Reading the interface of a ferredoxin minibinder

The starting design is a 94-residue minibinder that sets four helices and part of a sheet against a bacterial 4Fe-4S ferredoxin-type domain-containing protein.

Target sequence: MPLTNQRVDVPVIVDESKCLEKCVACIEVCPLDVLAKDPETGKAYMKYDECWFCLPCEKECPTDAITVKIPFLLR

Starting design: SELRRRMVALKEQLRRSDNPAEVMAQMADVLIEMVGREELRETLYGSVIQVDVSKYSEERRQNNIAFGRRMAAQLGGEVFVQDGVVTMILPPPQ

Here is the predicted structure of the unmutated complex.
């Protein structure tokens, strides 16, 4: 099941059922270029895990396929 | 969107720049302006953010460090680098 090969232990989670194959919004807005298109599925994925949790990828995604997992510290 | 346009332009400048740290700082400034300083502080408040920069190129490592330093400076946090990990600490609001 190739659509289930997304890593779940990375900061940015892409819902492949919502991700548009020809959309590059999240890739273009990331300052560290951590997202790329999977050549097999055409969906976005984290190529690099160097995420600063700045949120533009989540905000620019037209289908709300992106979730940024904010690290929680109980205070 | 304007955020996408500005970021694409800065990434093109990064490829040509003799001073990539300055371009990374400009990217941080654009994000804070366009996403919102207060929204970023509220989202990240009280966090310890750690980015492992030991896994890829030295260029990526330096870009991450420059970006993190500028984010911390703009958001009132601290940054330090140890053992290939860049740590940003954002204090609670006053």
């Amino acid at each position: 099941m190739p659509l289930t090969n997304q890593r779940v232990d990375v900061p940015v989670i892409v819902d492949e059922s919502k991700c548009l194959e020809k959309c590059v919004a999240c890739i273009e807005v990331c300052p560290l270029d951590v997202l790329a298109k999977d050549p097999e599925t055409g969906k976005a994925y984290m190529k690099y895990d160097e995420c600063w949790f700045c949120l533009p990828c989540e905000k620019e995604c037209p289908t709300d396929a992106i979730t940024v997992k904010i690290p929680f510290l109980l205070r | 969107s304007e955020l996408r346009r500005r970021m694409v332009a800065l990434k093109e400048q990064l490829r040509r720049s003799d001073n990539p740290a300055e371009v990374m700082a400009q990217m941080a400034d654009v994000l804070i302006e366009m996403v919102g300083r207060e929204e970023l502080r509220e989202t990240l408040y009280g966090s310890v953010i750690q980015v492992d920069v030991s896994k890829y190129s030295e260029e990526r490592r330096q870009n991450n460090i420059a970006f993190g330093r500028r984010m911390a400076a703009q958001l009132g946090g601290e940054v330090f680098v140890q053992d290939g990990v860049v740590t940003m600490i954002l204090p609670p609001p006053q």

Nonpolar binder side chains cover target P31, L32 and W52 through P56, while charged ones pair with target E28, D33, D49, E50 and K59. All structures and binding outcomes here are computed, with no affinity measurements behind them. Substitutions are always in the binder, and each design modifies the running best, initially the starting design.

1. Binder L3 rests on target P56 and E60, while R60 pairs with target E50 and hydrogen-bonds to the L32 backbone. What do L3T and R60E do? Prediction: Affinity is about unchanged, and the running best stays. T3 only grazes the target and binder E60 makes no lasting contact, suggesting that the old contacts are dispensable here.

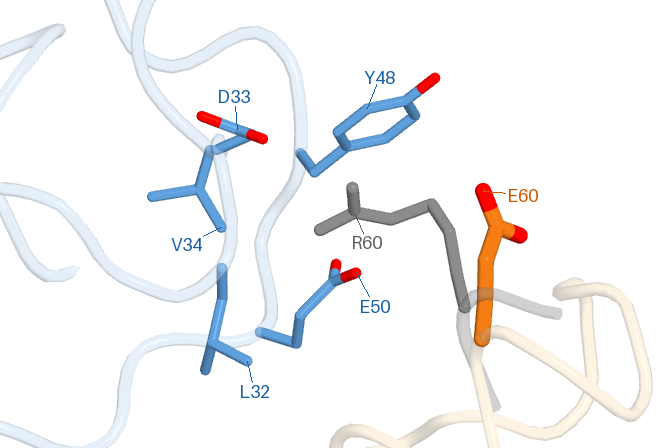
R60E beside target L32, Y48 and E50, with the old side chain gray, the new one orange and target residues blue. Here and below, any dashes link polar atoms that lie close in one sampled model; the text goes by what most predictions agree on, which may be fewer bonds.

2. Binder Y56, in a loop, lies against target Y48 and E50. What happens when Y56K accompanies L3M? Prediction: The pair is tolerated but not kept. M3 retains leucine's partners, and K56 takes over binder K55's salt bridge to target D49, which may amount to an even trade.

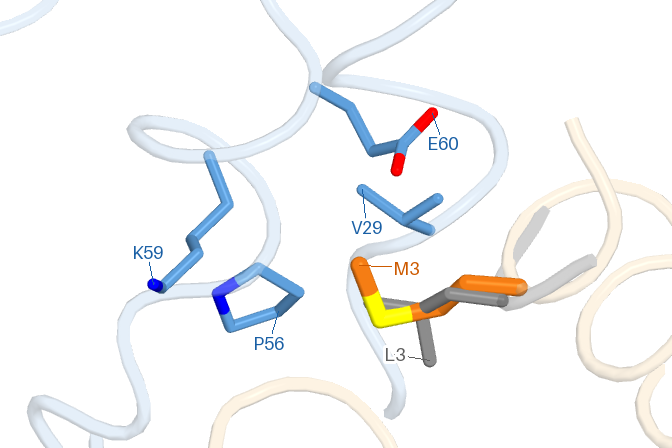
L3M near target P56 and E60.

3. Binder R4 in helix 1 pairs with target E28, and F67 in helix 4 covers target P31, L32 and W52. How do R4Y and F67T fare? Prediction: The complex is greatly destabilized. No reliable bound arrangement emerges, so new contacts cannot be read. Losing the charge, the aromatic cover or both could be responsible.

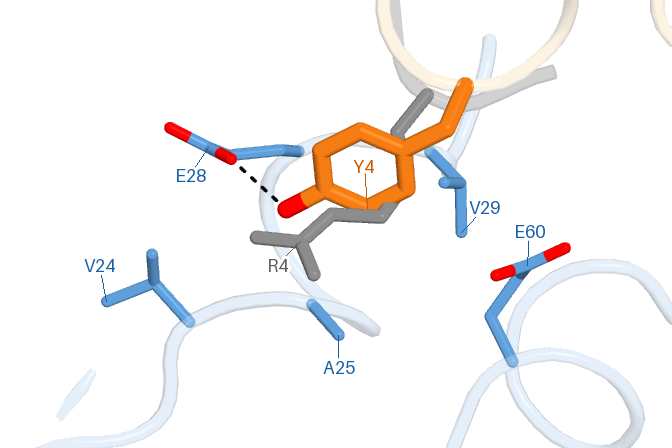
R4Y with target A25, E28 and V29.

4. Binder L3 touches target P56 and E60, whereas F80 in strand 2 has no regular partner. What follows from L3F and F80Y? Prediction: The modelled interaction holds level, and neither is adopted. F3 adds target V29 and Y80 stays unengaged, so position 3 appears permissive.

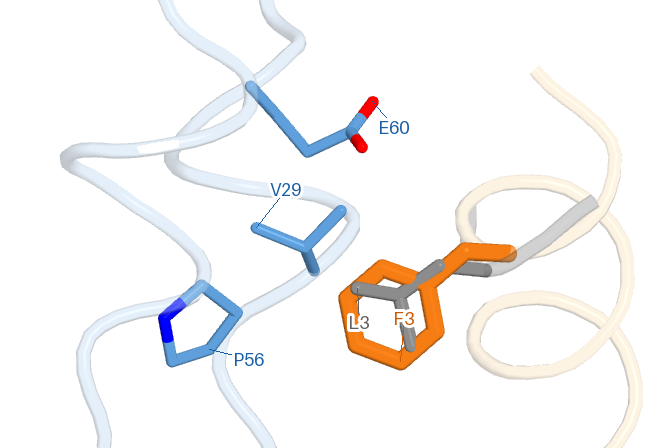
L3F beside target V29, P56 and E60.

5. Binder G46 skims the target's C-terminal tail, D52 skims target D49 and E50, and N63 skims target L32, near the bridge from binder R60 to E50. What about G46E, D52N, R60V and N63I? Prediction: Affinity hardly moves, and the running best stands. E46 meets target L74 and R75, and I63 settles on target L32, perhaps offsetting the lost arginine bonds.

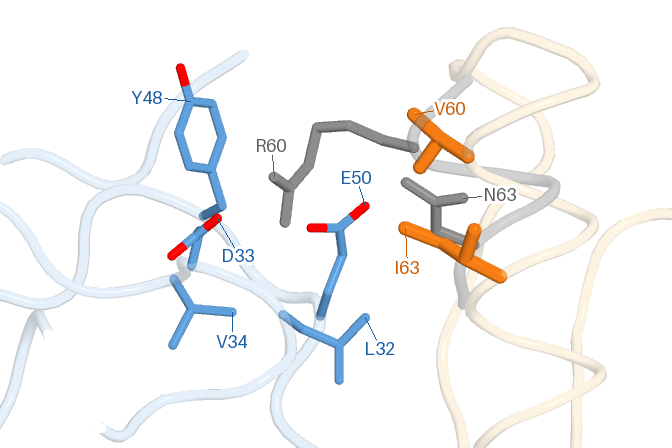
R60V and N63I near target L32 and E50.

6. Binder K11 bonds to the backbone of target I27, E28 and C30 and pairs with D33. How does K11R do alongside L3Y, earlier in the same helix? Prediction: The substitutions are tolerated, though not retained. R11 preserves most of lysine's bonds, as seems natural for another positive donor, and Y3 bonds to the target V29 backbone.

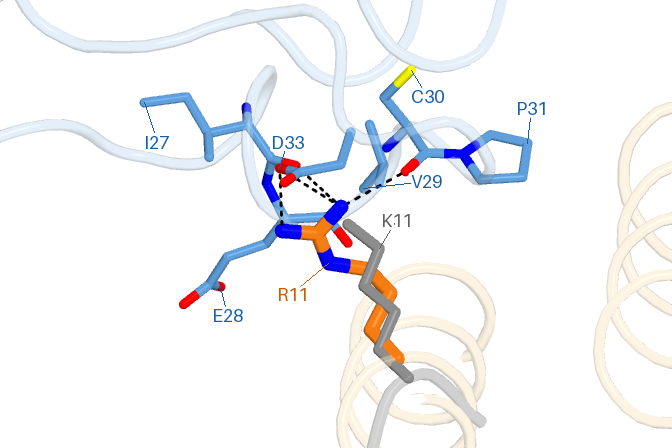
K11R with target I27, E28, C30 and D33.

7. Binder L31 in helix 2 sits against target P31, C54 and P56. What does L31V do? Prediction: The design binds more tightly and becomes the running best. Valine keeps all three partners, while binder M34 gains target V29 and E60 and binder V35 gains target L55. The shorter side chain may let helix 2 seat better, although binder S1 and L3 lose contacts.

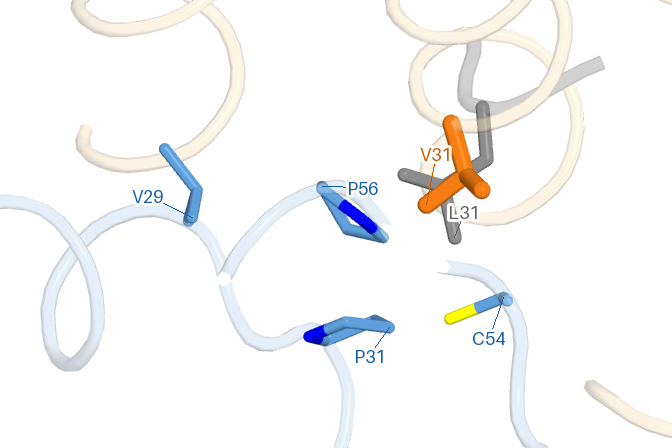
L31V against target P31, C54 and P56.

8. Binder R4 bridges to target E28, and M88 in strand 3 touches target W52. What comes of R4F and M88L? Prediction: Affinity falls. L88 still meets the tryptophan and F4 maintains the packing, but the salt bridge disappears. That loss is a plausible cause, though neither substitution is tested alone.

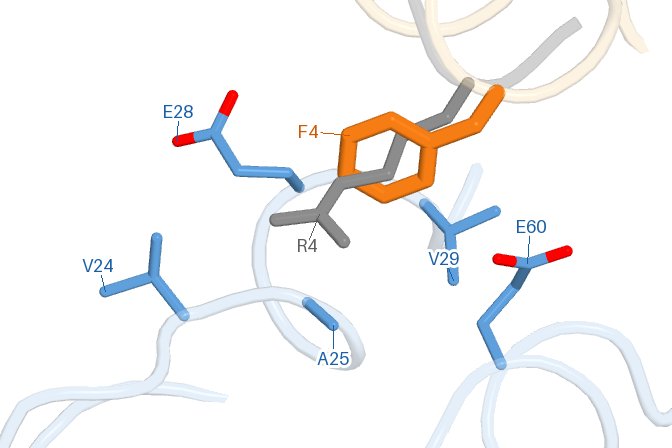
R4F beside target A25, E28, V29 and E60.

9. Binder M7 lies on target V29 and P31, and F67 covers target P31, L32 and W52. What is the effect of M7Y and F67W? Prediction: The modelled interaction gets weaker. Y7 bonds to the target V29 backbone and W67 reaches target C54, but binder V31 loses target P31. The larger rings may disturb neighboring packing.

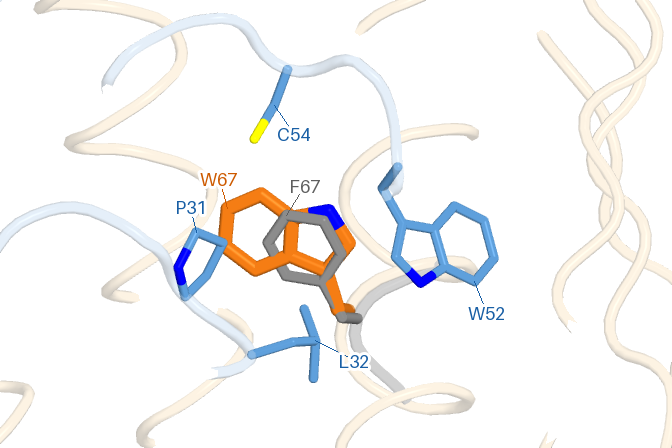
F67W with target P31, L32, W52 and C54.

10. Binder loop residue Y45 leans on target R75 and makes a backbone hydrogen bond with it, while D52 brushes target E50. How do Y45A and D52L fare? Prediction: The pair is advantageous and carries forward. A45 and L52 only graze those same partners, so the contacts do not explain the gain.

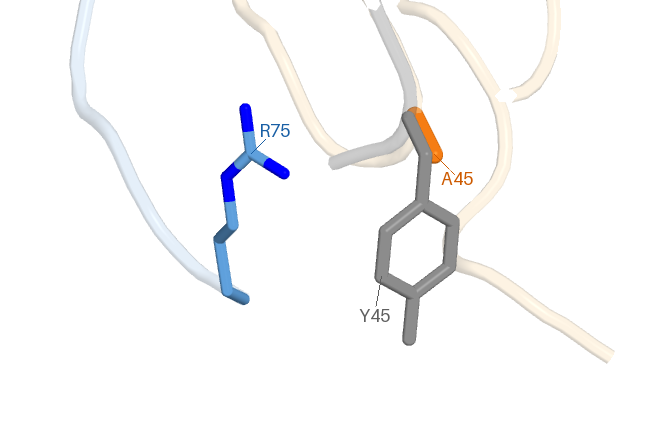
Y45A beside target R75.

11. Binder T43 in helix 3 touches target L55 and I70, Y56 contacts target Y48, D49 and E50, and S47 and L52 make only glancing contacts. What do T43R, S47A, L52D and Y56K do? Prediction: Affinity rises, giving a new running best. R43 pairs with target E58 and bonds to the V68 backbone, while K56 bridges to target D49 and E50. A47 and D52 remain marginal. Matching the target's acids probably helps, but no substitution earns sole credit, and Y56K brought no gain alongside L3M.

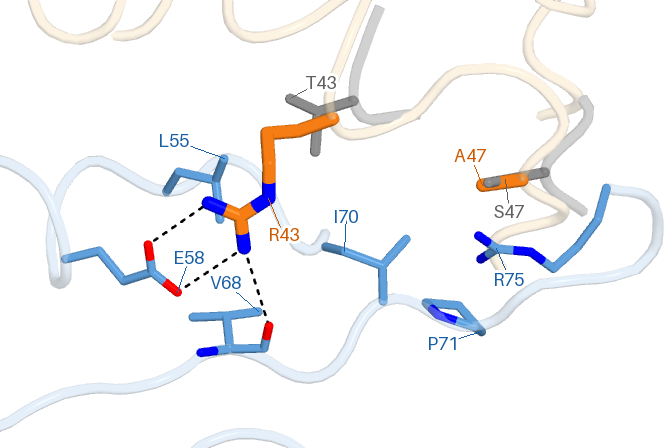
T43R and S47A near target L55, E58, V68 and I70.

12. Binder V8 rests on target E28, and R43 holds target E58 and V68. What happens with V8R and R43T? Prediction: Binding is far weaker. R8 forms a salt bridge with target E28, while T43 returns to target L55 and I70 without arginine's polar bonds. Either that loss is costly, arginine fits poorly at position 8, or both.

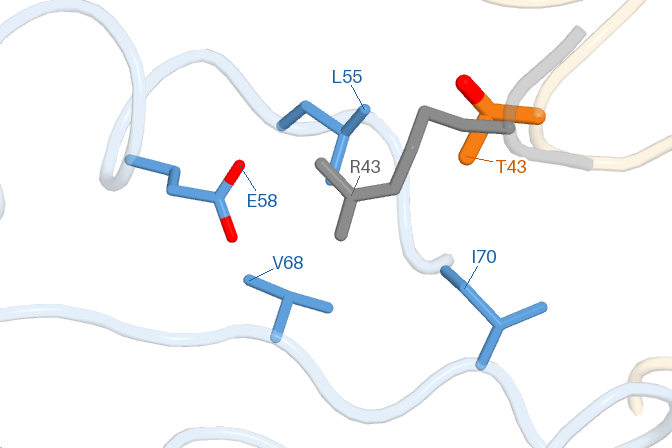
R43T with target L55, E58, V68 and I70.

13. Binder E39 pairs with target K59, K56 pairs with target D49 and E50, and A47 and V48 brush target P71. What about E39K, A47I, V48R and K56H? Prediction: Affinity drops sharply. I47 and R48 reach target L74, but K39 disengages and H56 packs without salt bridges. Lost charge pairing at two sites is a likely reason.

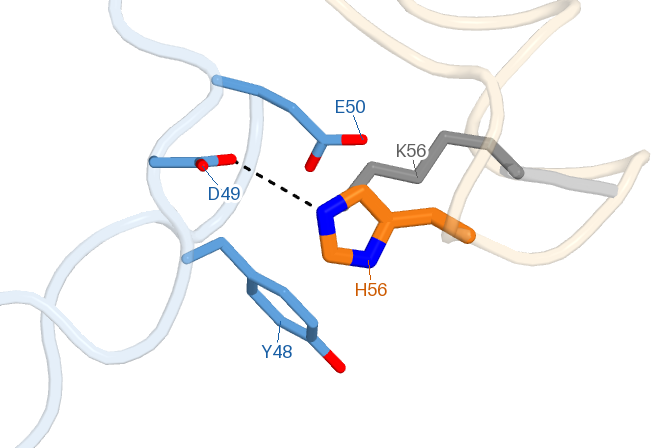
K56H beside target Y48, D49 and E50.

14. In binder strand 1, G46 has no lasting contact and V51 lies on target E50 and W52. What do G46F and V51F bring? Prediction: They strongly destabilize the complex. F46 grazes target F72 and F51 keeps valine's partners, but binder R43 and N64 each lose a hydrogen bond. The added bulk may shift the fit, or the fold may need glycine's flexibility.

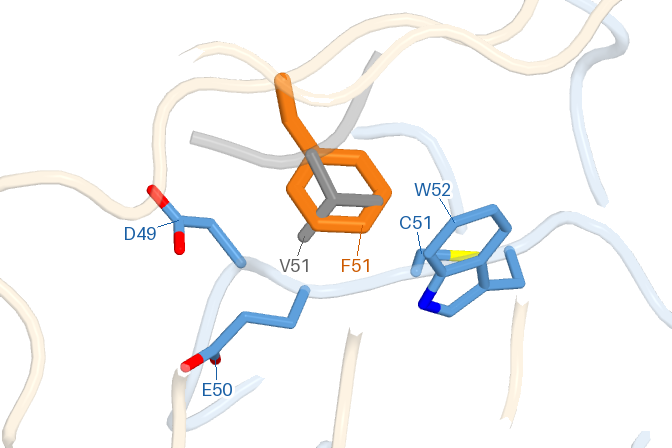
V51F against target E50 and W52.

15. Binder V8 touches target E28, V35 covers target L55 and P56, and R43 and K56 pair with target acids. How do V8A, V35N, R43A and K56Y fare? Prediction: The modelled interaction gets much weaker. N35 bonds to the target C54 backbone and Y56 to target D49, while the alanines make little or no contact. These hydrogen bonds apparently cannot replace the lost packing and salt bridges.

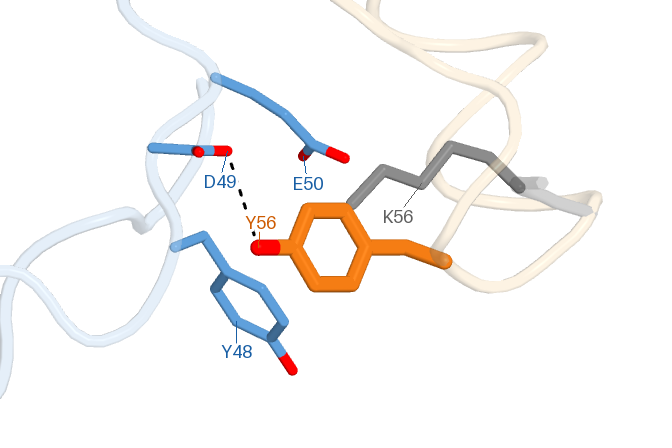
K56Y with target Y48, D49 and E50.

16. Binder F67 now spans target P31, L32, W52 and C54. What does F67A do alone? Prediction: It is severely damaging. A67 scarcely reaches target W52, so the ring's cover of this nonpolar patch appears essential. The same loss may have contributed in design 3.

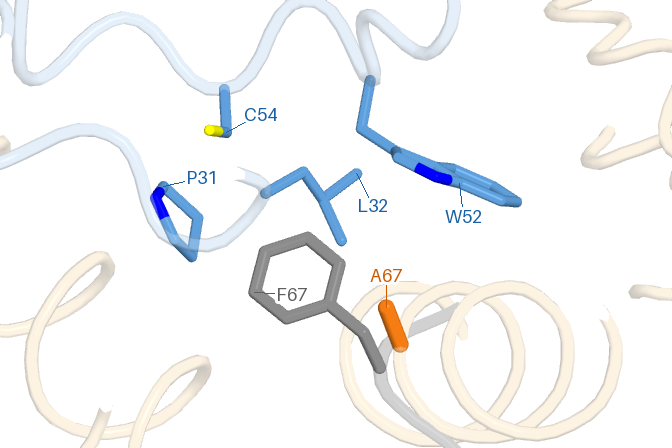
F67A beside target P31, L32, W52 and C54.

17. Binder M7 covers target V29 and P31, A47 skims target I70 and P71, and K56 and R60 both pair with target E50. What follows from M7K, A47M, K56R and R60Y? Prediction: Affinity falls steeply. K7 bonds to the backbone of target E28 and C30, and M47 packs more fully. However, R56 lacks the bridge to target D49 and Y60 the bridge to E50. Burying lysine's charge beside nonpolar residues may add to the cost.

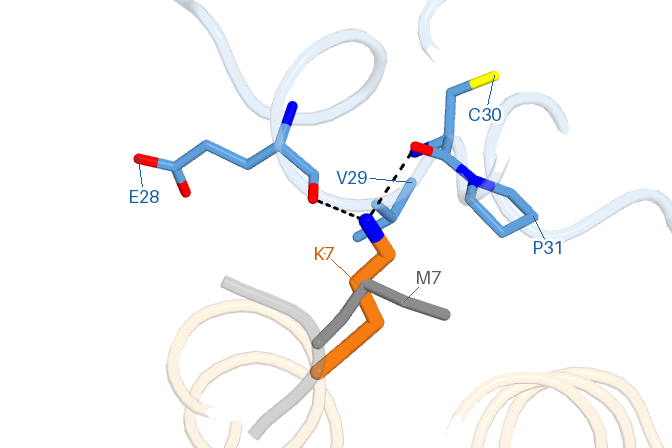
M7K near target E28, V29, C30 and P31.

18. Binder N64 in helix 4 hydrogen-bonds to target E50 and W52, and M7 meets target V29 and P31. What do M7I and N64Y do? Prediction: The design binds more weakly. I7 no longer reaches target P31, and Y64 exchanges asparagine's bonds for wider packing and a bond to the target C51 backbone. The original reach and bonding may simply fit better.

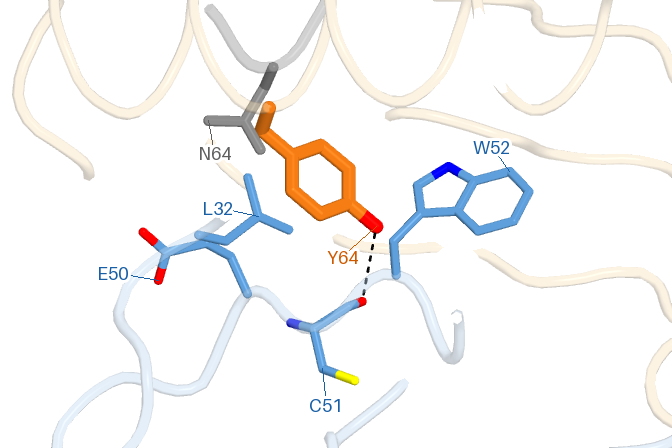
N64Y with target L32, E50, C51 and W52.

19. In binder helix 2, M27 touches target P31 and V35 touches target L55 and P56. What results from M27V and V35L? Prediction: The complex is destabilized. V27 keeps its partner and L35 adds target K59, but binder V31 loses target P31 and C54, suggesting that the helix seats less well.

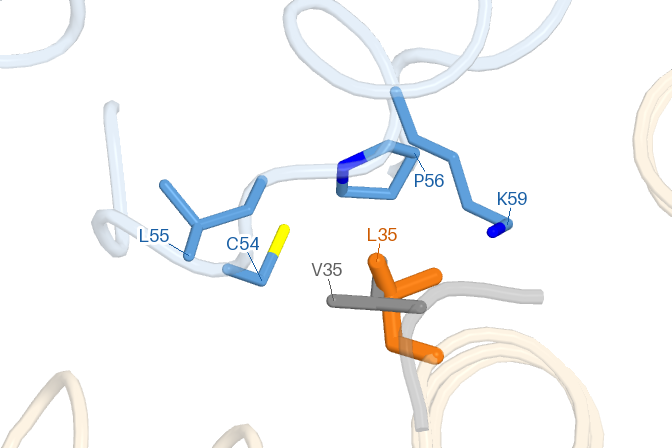
V35L beside target L55, P56 and K59.

The overall best is design 11, predicted to bind far more tightly than the start. It carries L31V, T43R, Y45A, S47A and Y56K, with position 52 restored to aspartate.

Final sequence: SELRRRMVALKEQLRRSDNPAEVMAQMADVVIEMVGREELRERLAGAVIQVDVSKKSEERRQNNIAFGRRMAAQLGGEVFVQDGVVTMILPPPQ

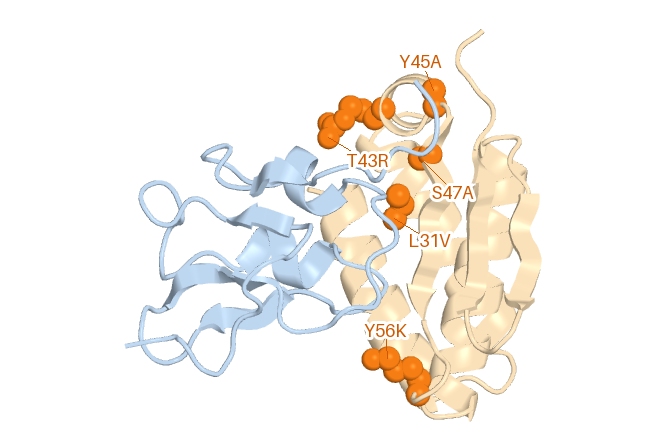
The final complex, with the target pale blue, the binder pale orange and side chains that differ from the start shown as orange spheres.

The predictions favor a closely fitted nonpolar center over target P31, L32, W52, C54 and P56. Single substitutions support phenylalanine at binder position 67 and valine over leucine at 31. Combined substitutions suggest, less firmly, keeping methionine at 7 and 27, valine at 35 and 51, and a hydrogen-bonding asparagine at 64.

Around that center they favor complementary charges: binder R4 for target E28, K11 or R11 for target D33, R43 for target E58, K56 for target D49 and E50, and E39 for target K59. Binder positions 3 and 60 appear forgiving, at least in the starting design. The predictions argue against removing the ring at 67, adding bulk or charge within the center, and giving up several salt bridges at once.